Redesigning a minibinder for an LpdD-like protein

The target is the LpdD-like chaperone-like domain-containing protein from Erysipelotrichales.

Target sequence: MRGICMKRTIEWMGKDLVIHVYNENGHIGSVVTGEPYIKENETHVTFNTWNQLGHKDDIVATMYVKAAVMKYHCVVSCICGIHLDHITPLEMQAIFNWVKEDIKTL

Starting binder sequence: GIYTAKDEFDLYPFLLMIFSDFREEHGLLGFPYSIEIIHDKKSGKKILEITLFIGDKHKTVYVDDSGNKVDLDELKSKLMELVDFKKENQ

In silico complex, binder last:
């Protein structure tokens, strides 16, 4: 299995967050923005998603946005660009495992 | 059938995939949405809560996911209520 070479950055835009998640050969596949709202005294997230056709980067972006909104209680936008030619199920799982671990460090 | 995950951390991405595919299939891309696993403190149950927003209106559907198990037929049936909501509000 080739290395997935994942990277993530997080930057504040005022009180809001911008997250970039990509690999070495990645290009923009999805942008997900989340907005916090309060329901029954608990924080919830409204998502808006833009995808390039056929990309599943929105799943990754949504995971980051949810985690960041729930932690920081602000608007979050995540730009995700992950690309591996002829990606295998094993490589896909490696990406999701990496994302799950990286989210813990937000 | 029933989908069973090890934990919520595995369950949620699967549900995101199902909902993303559903939204693409039924022309729901481009509408704001919320999708959350809610822990009901009073009952001890876990509920998957999915909301679709159209203008200033919204529709929420609920599916049991206690034990990190989701009945996929129930999920898809509840998601079809969101398609009906779109038709009623467009």
């Amino acid at each position: 299995m080739r290395g997935i070479c994942m990277k993530r950055t997080i930057e504040w835009m005022g009180k809001d967050l911008v997250i970039h998640v990509y690999n070495e050969n990645g290009h923009i596949g999805s942008v997900v923005t989340g907005e916090p709202y309060i329901k029954e005294n608990e924080t919830h997230v409204t998502f808006n998603t833009w995808n390039q056709l056929g990309h599943k980067d929105d799943i990754v972006a949504t995971m980051y946005v949810k985690a960041a909104v729930m932690k920081y209680h602000c608007v979050v936008s995540c730009i995700c660009g992950i690309h591996l030619d002829h990606i295998t199920p094993l490589e896909m799982q490696a990406i999701f495992n990496w994302v799950k671990e990286d989210i813990k460090t937000l | 059938g029933i989908y069973t995950a090890k934990d919520e951390f595995d369950l949620y991405p699967f549900l995101l995939m199902i909902f993303s595919d559903f939204r693409e299939e039924h022309g729901l891309l481009g509408f704001p949405y919320s999708i959350e696993i809610i822990h009901d403190k009073k009952s001890g149950k876990k509920i998957l809560e999915i909301t679709l927003f159209i203008g200033d209106k919204h529709k929420t559907v609920y599916v049991d996911d206690s034990g990190n198990k989701v009945d996929l037929d129930e999920l898809k049936s509840k998601l079809m209520e969101l398609v009906d909501f779109k038709k009623e509000n467009q």

All structures and binding effects here are computed predictions, not measurements.

1. Problem: In strand 2 of the starting binder, our first baseline, Ile35 rests against target Phe47, while Glu36 contacts and hydrogen-bonds to target His44. What does I35V+E36I do to predicted affinity? Solution: It lowers it sharply, and no reliable complex emerges. Valine shortens a hydrophobic contact and isoleucine cannot make glutamate's hydrogen bond, so either could be responsible. The baseline stays.

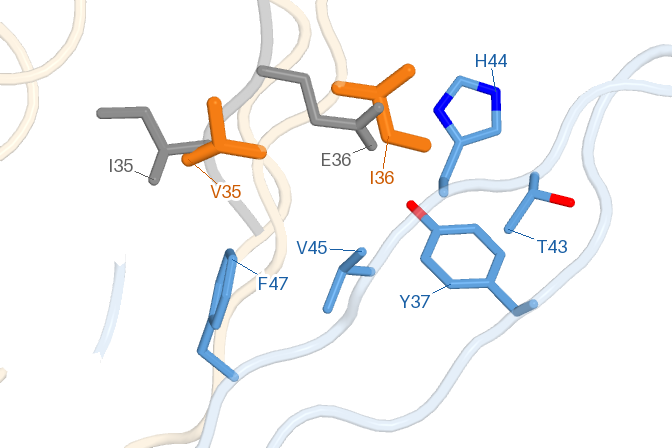
I35V+E36I laid onto the baseline pose near target His44 and Phe47, with old side chains gray, new ones orange and target residues blue. The close-ups each come from a single predicted structure, whose polar contacts are dashed; the text goes by what most predictions agree on, which may be fewer bonds.

2. Problem: Binder Phe9, in helix 1, leans on target Lys100. Binder Tyr33, in strand 2, pairs backbones with target Phe47, packs against it and hydrogen-bonds to target Thr49. Evaluate F9V+Y33R: better, worse or equivalent predicted binder? Solution: Far worse, and the pair is dropped. The binder cannot be placed with confidence, perhaps because removing both aromatic rings costs too much packing.

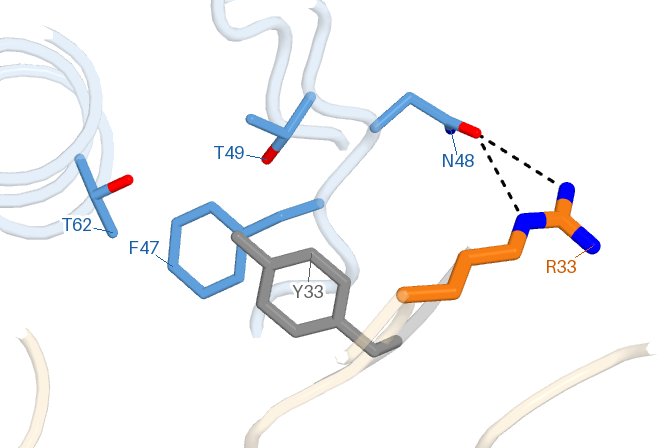
Y33R beside target Phe47, Thr49 and Thr62.

3. Problem: Binder Leu16, in helix 1, sits against target Ile59 and Thr62, and binder Glu49, in strand 3, forms a salt bridge with target Lys39. Is the target expected to be bound less tightly after L16N+E49P? Solution: Yes, much less tightly, so the baseline stands. No dependable pose results. Asparagine puts a polar amide at a hydrophobic contact, while proline removes a charge and may disrupt the strand.

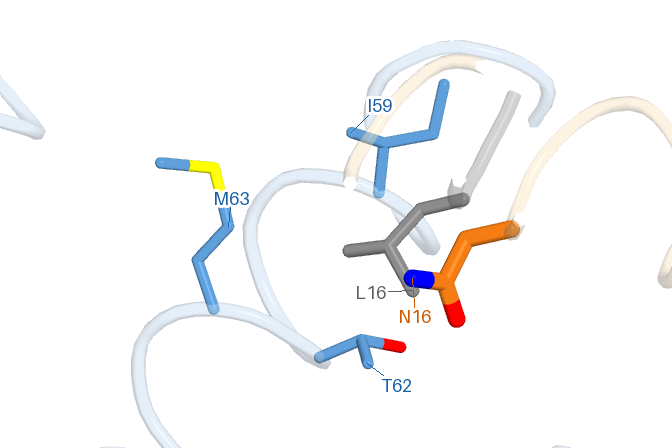
L16N beside target Ile59, Thr62 and Met63.

4. Problem: Binder Tyr33 and Glu36 tie strand 2 to target Phe47, Thr49 and His44. Would Y33V+E36R count as affinity-maturing in the model? Solution: No, it erodes predicted affinity severely and is discarded. The binding geometry is uncertain, but valine lacks tyrosine's reach and hydroxyl, and arginine reverses the charge beside the target histidine.

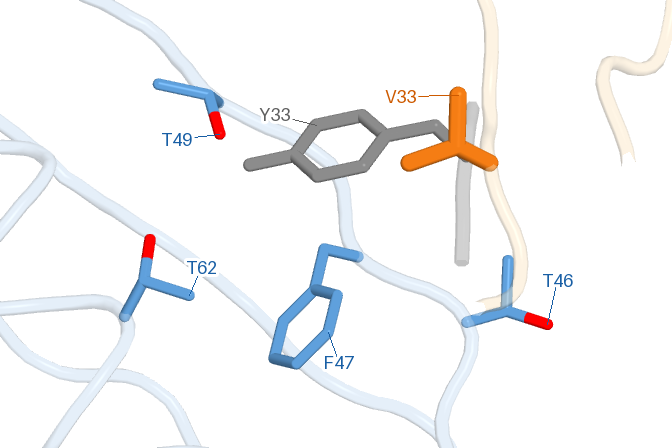
Y33V laid onto the baseline pose near target Phe47 and Thr49.

5. Problem: In binder helix 1, Leu16 and Met17 both touch target Ile59, and the leucine also meets target Thr62. Predict the effect of L16S+M17W on complex formation. Solution: It is predicted to be strongly disfavoured, and neither change is kept. No convincing arrangement appears. Serine may leave a gap, and tryptophan may crowd a site that suits flexible methionine.

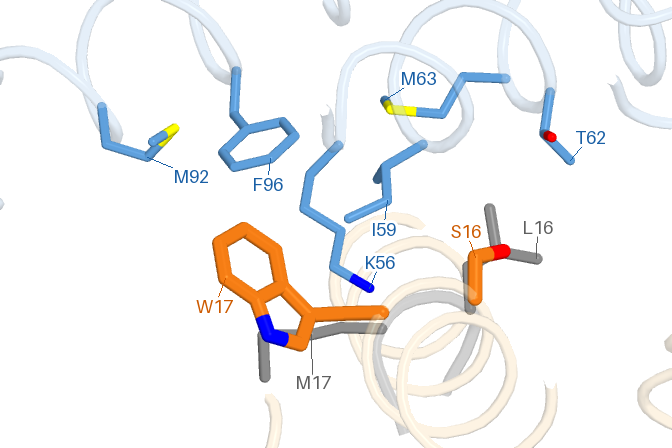
L16S+M17W near target Ile59, Thr62, Met63 and Phe96.

6. Problem: Binder His26, in helix 1, has no lasting target contact, and Pro32, in a binder loop, only grazes target Thr46, Phe47 and Asn48. What is the predicted binding outcome of H26N+P32S? Solution: No meaningful shift, so the baseline remains. Binder Ser32 gains a hydrogen bond to target Asn48, while binder Ser34 loses one to the backbone of target Val45. These may roughly cancel.

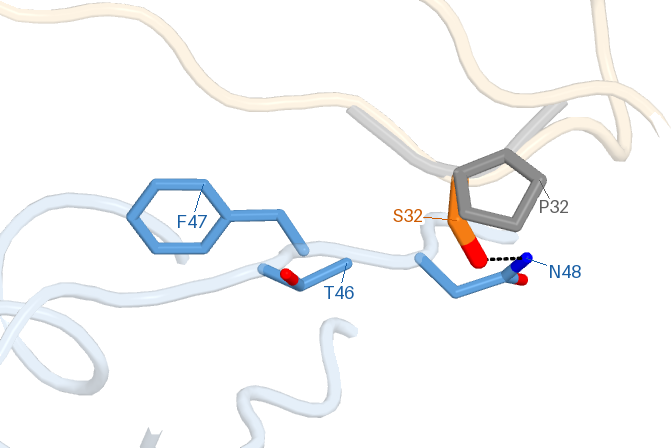
P32S beside target Thr46, Phe47 and Asn48.

7. Problem: Binder Tyr33 lies against target Phe47 and hydrogen-bonds to target Thr49, while binder Glu36 engages target His44. What does Y33W+E36R do to predicted affinity? Solution: It lowers it greatly, and the pair is set aside. There is no trustworthy pose. Tryptophan is bulkier and lacks the hydroxyl, but E36R, shared with step 4, could explain both losses.

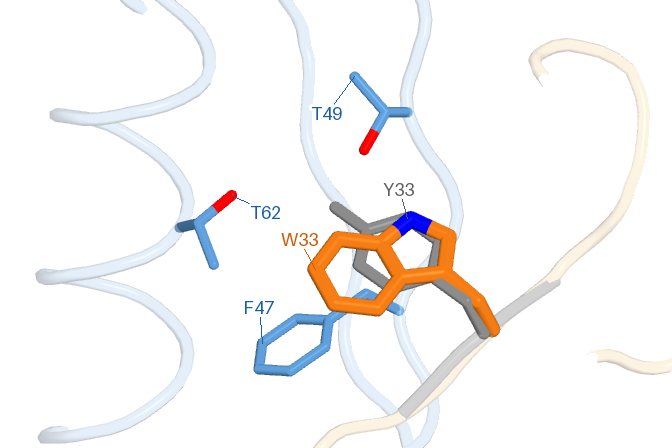
Y33W laid onto the baseline pose near target Phe47, Thr49 and Thr62.

8. Problem: Binder Tyr12, in helix 1, lies along target Lys66, and binder Glu36 hydrogen-bonds to target His44. Evaluate Y12P+E36R: better, worse or equivalent predicted binder? Solution: Worse, so the baseline holds. The new contacts are uncertain. Proline removes an aromatic ring and a backbone hydrogen-bond donor from the helix, though its effect cannot be separated from the charge reversal.

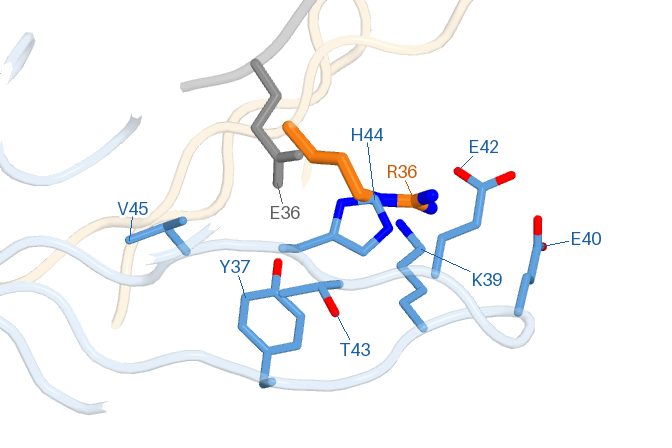
E36R laid onto the baseline pose near target Tyr37, Lys39 and His44.

9. Problem: Binder Ile35 and Glu36 meet target Phe47 and His44, respectively. Is the target expected to be bound less tightly after I35W+E36L? Solution: Yes, far less tightly, and both changes are dropped. No reliable pose is found. Tryptophan may be too large here, and leucine, like isoleucine in step 1, forfeits glutamate's hydrogen bond.

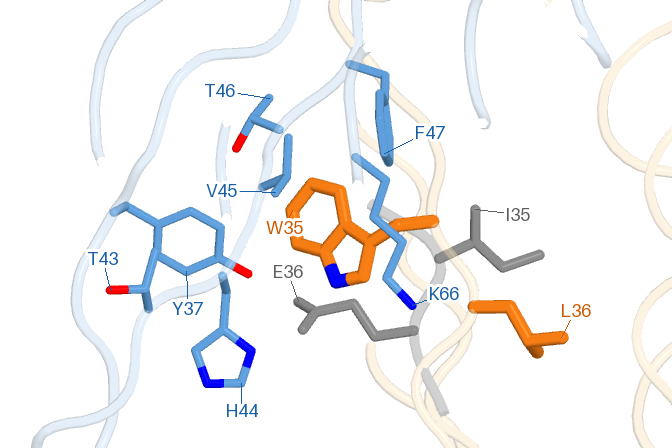
I35W+E36L laid onto the baseline pose near target His44, Phe47 and Lys66.

10. Problem: Binder Asp10, in helix 1, makes a salt bridge with target Lys100, and binder Ile35 touches target Phe47. Would D10G+I35T count as affinity-maturing in the model? Solution: No, predicted affinity stays about flat, and the baseline is retained. Binder Gly10 has no steady contact, but target Lys66 gains a hydrogen bond with the backbone of binder Thr35 and a salt bridge with binder Glu36, possibly compensating. This tolerance hints that replacing Glu36 was the costlier change in step 1.

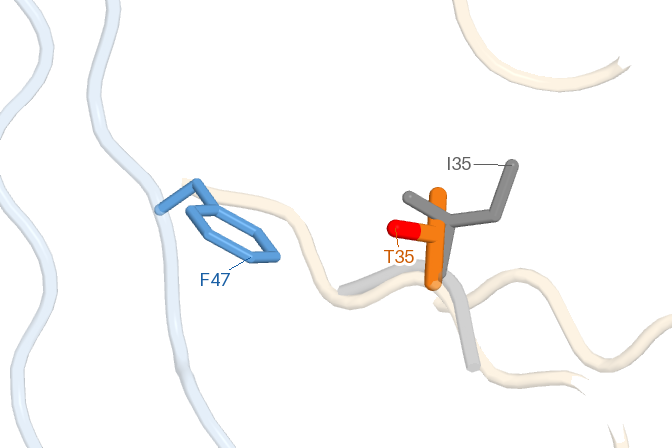
I35T beside target Phe47.

11. Problem: Binder Pro13, in helix 1, rests on target Met63, and binder Pro32 skims target Thr46, Phe47 and Asn48. Predict the effect of P13A+P32A on complex formation. Solution: It is predicted to be strongly favoured, and this becomes the baseline. Both alanines keep the prolines' contacts, while binder Asp7 gains a salt bridge with target Lys100 and binder Phe9 reaches target Met63. Alanine restores the backbone NH and relaxes proline's constraints, which may help the helix or the approach to strand 2 settle. Neither change can be credited alone.

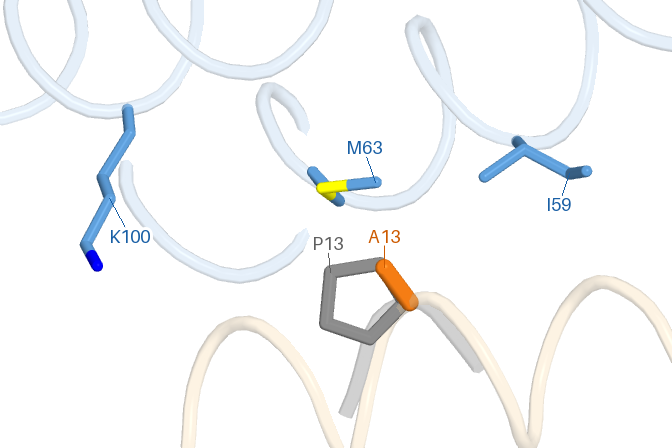
P13A near target Ile59, Met63 and Lys100.

12. Problem: From binder helix 1, Ser20 hydrogen-bonds to target Asp58 and Arg23 forms a salt bridge with it. What is the predicted binding outcome of S20R+R23H? Solution: A large reduction, so the pair is rejected. Binder Arg20 takes over the salt bridge, packs against target Lys56 and Asp58, and hydrogen-bonds to the backbone of target His55. However, binder His23 makes no lasting contact and binder Ile35 leaves target Phe47. Fitting a long side chain at position 20 may disturb packing elsewhere.

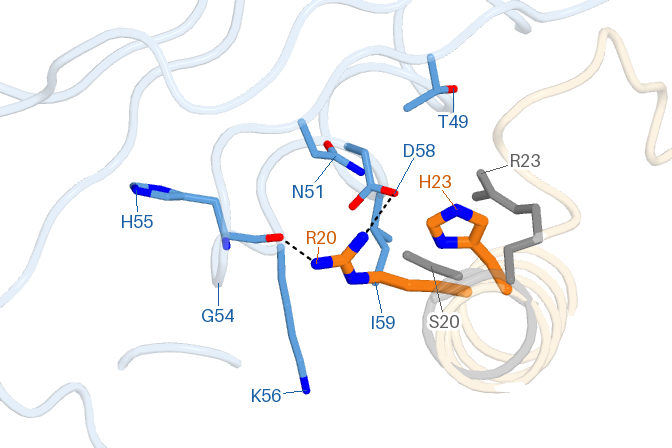
S20R+R23H near target His55, Lys56 and Asp58.

13. Problem: In the binder's loops, Leu29 just brushes target Asn51 and Asp65 has no steady target contact. What does L29S+D65L do to predicted affinity? Solution: It raises it, and both changes join the baseline. Binder Ser29 lightly touches target Thr49, binder Leu65 still has no steady partner, and binder Ser34 loses its hydrogen bond to the backbone of target Val45. These contacts do not explain the gain.

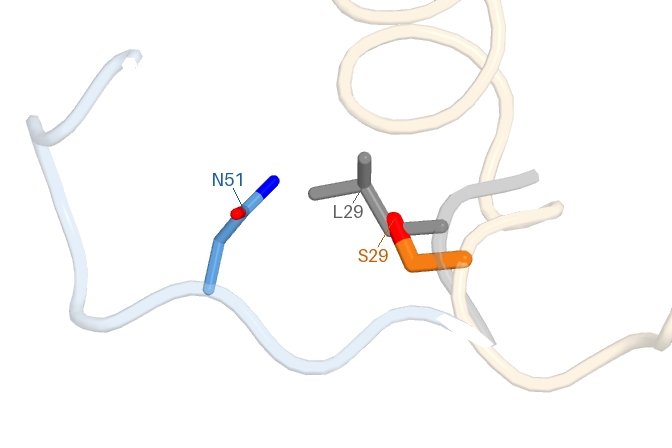
L29S beside target Asn51.

14. Problem: Binder Asp7, in a loop, forms a salt bridge with target Lys100, and binder Ile38, in strand 2, grazes target His44. Evaluate D7A+I38R: better, worse or equivalent predicted binder? Solution: Worse, leaving the baseline in place. Binder Arg38 forms a salt bridge with target Glu42 and a hydrogen bond with target His44, and binder Ser34 regains its bond to target Val45. Binder Ala7 loses the link to target Lys100, which may outweigh those gains.

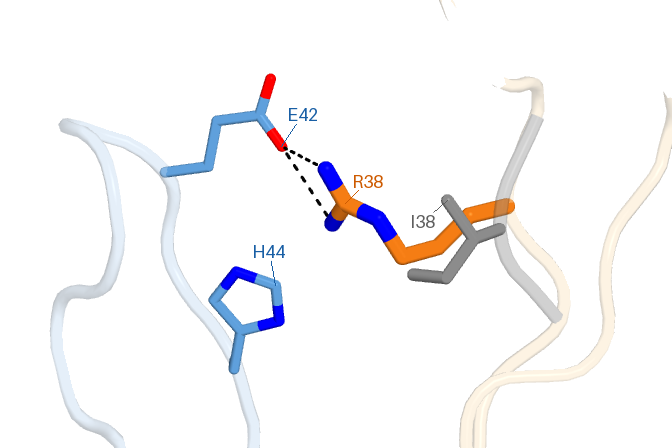
I38R beside target Glu42 and His44.

15. Problem: Binder Leu16 now nestles against target Ile59, Thr62 and Met63, while binder Ala32 skims target Thr46, Phe47 and Asn48. Is the target expected to be bound less tightly after L16F+A32F? Solution: Yes, much less tightly, so neither is kept. Binder Phe16 retains target Ile59 and Thr62, and binder Phe32 meets target Trp50, but the binder shifts. Despite new contacts, including binder Tyr12 with target Phe47, binder Tyr33 loses its backbone pairing and packing there, and binder Ser20 releases target Asp58. The added bulk probably displaces the binder.

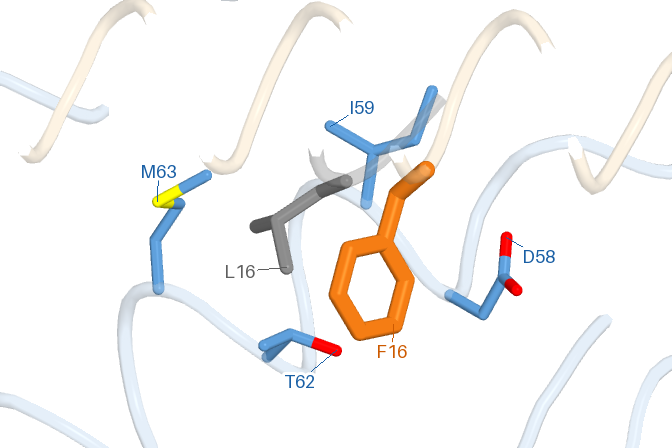
L16F near target Ile59, Thr62 and Met63.

16. Problem: Binder Tyr33 still holds target Phe47 and Thr49, and binder Glu36 holds target His44. Would Y33R+E36H count as affinity-maturing in the model? Solution: No, it erodes predicted affinity heavily, and the baseline stays. Binder Arg33 keeps tyrosine's contacts and adds a hydrogen bond to target Thr62. Binder His36 packs against target His44 and Val45 but hydrogen-bonds to the latter's backbone instead, and binder Ser34 gains target Tyr37 and Val45. The contacts explain the loss poorly, though the missing tyrosine ring or carboxylate may matter.

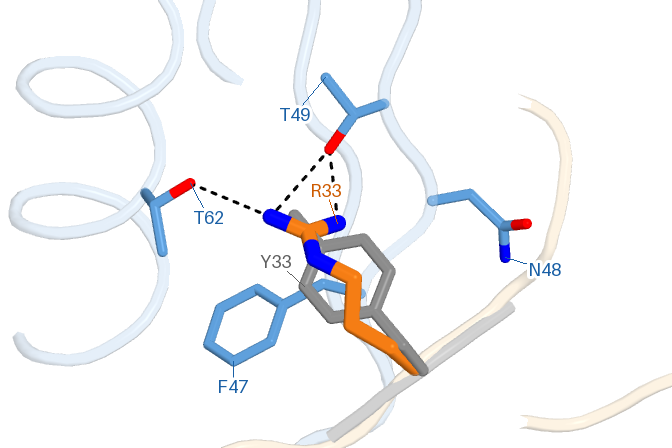
Y33R near target Phe47, Thr49 and Thr62.

The best design comes from step 13, carries P13A+L29S+P32A+D65L, and is predicted to bind far better than the start, with a confidently modelled interface.

Final binder sequence: GIYTAKDEFDLYAFLLMIFSDFREEHGLSGFAYSIEIIHDKKSGKKILEITLFIGDKHKTVYVDLSGNKVDLDELKSKLMELVDFKKENQ

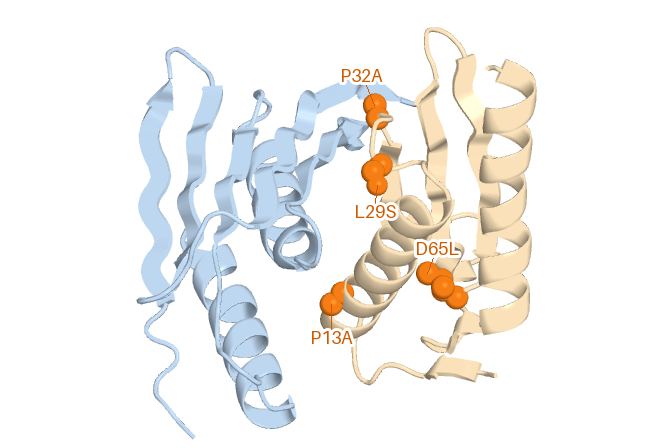
The whole final complex, with the target pale blue, the binder pale orange and side chains that differ from the start as orange spheres.

The predictions favour a binder that lays a helix against the target's helices and pairs a strand with the target's strand at Phe47. On the binder helix, Phe9, Tyr12, Leu16 and Met17 supply hydrophobic packing across target Ile59, Thr62, Met63, Lys66 and Lys100. Complementary charges surround this patch: binder Asp7 meets target Lys100, binder Asp21 and Glu24 meet target Lys56, and binder Arg23, alongside small, polar Ser20, meets target Asp58.

On the binder's strands, the predictions favour tyrosine at 33 for target Phe47 and Thr49, and glutamate at 36 for target His44. Binder Ile35 and Phe53 add packing against target Phe47 and Thr46, and binder Glu49 pairs with target Lys39. Alanines at binder positions 13 and 32 are together preferred to prolines, and Ser29 with Leu65 helps for unclear reasons.

Every tested replacement of binder Leu16, Tyr33 or Glu36 accompanies a predicted loss, although always alongside another change. The predictions argue against disturbing these residues, and against bulky additions that win new contacts at the expense of existing ones.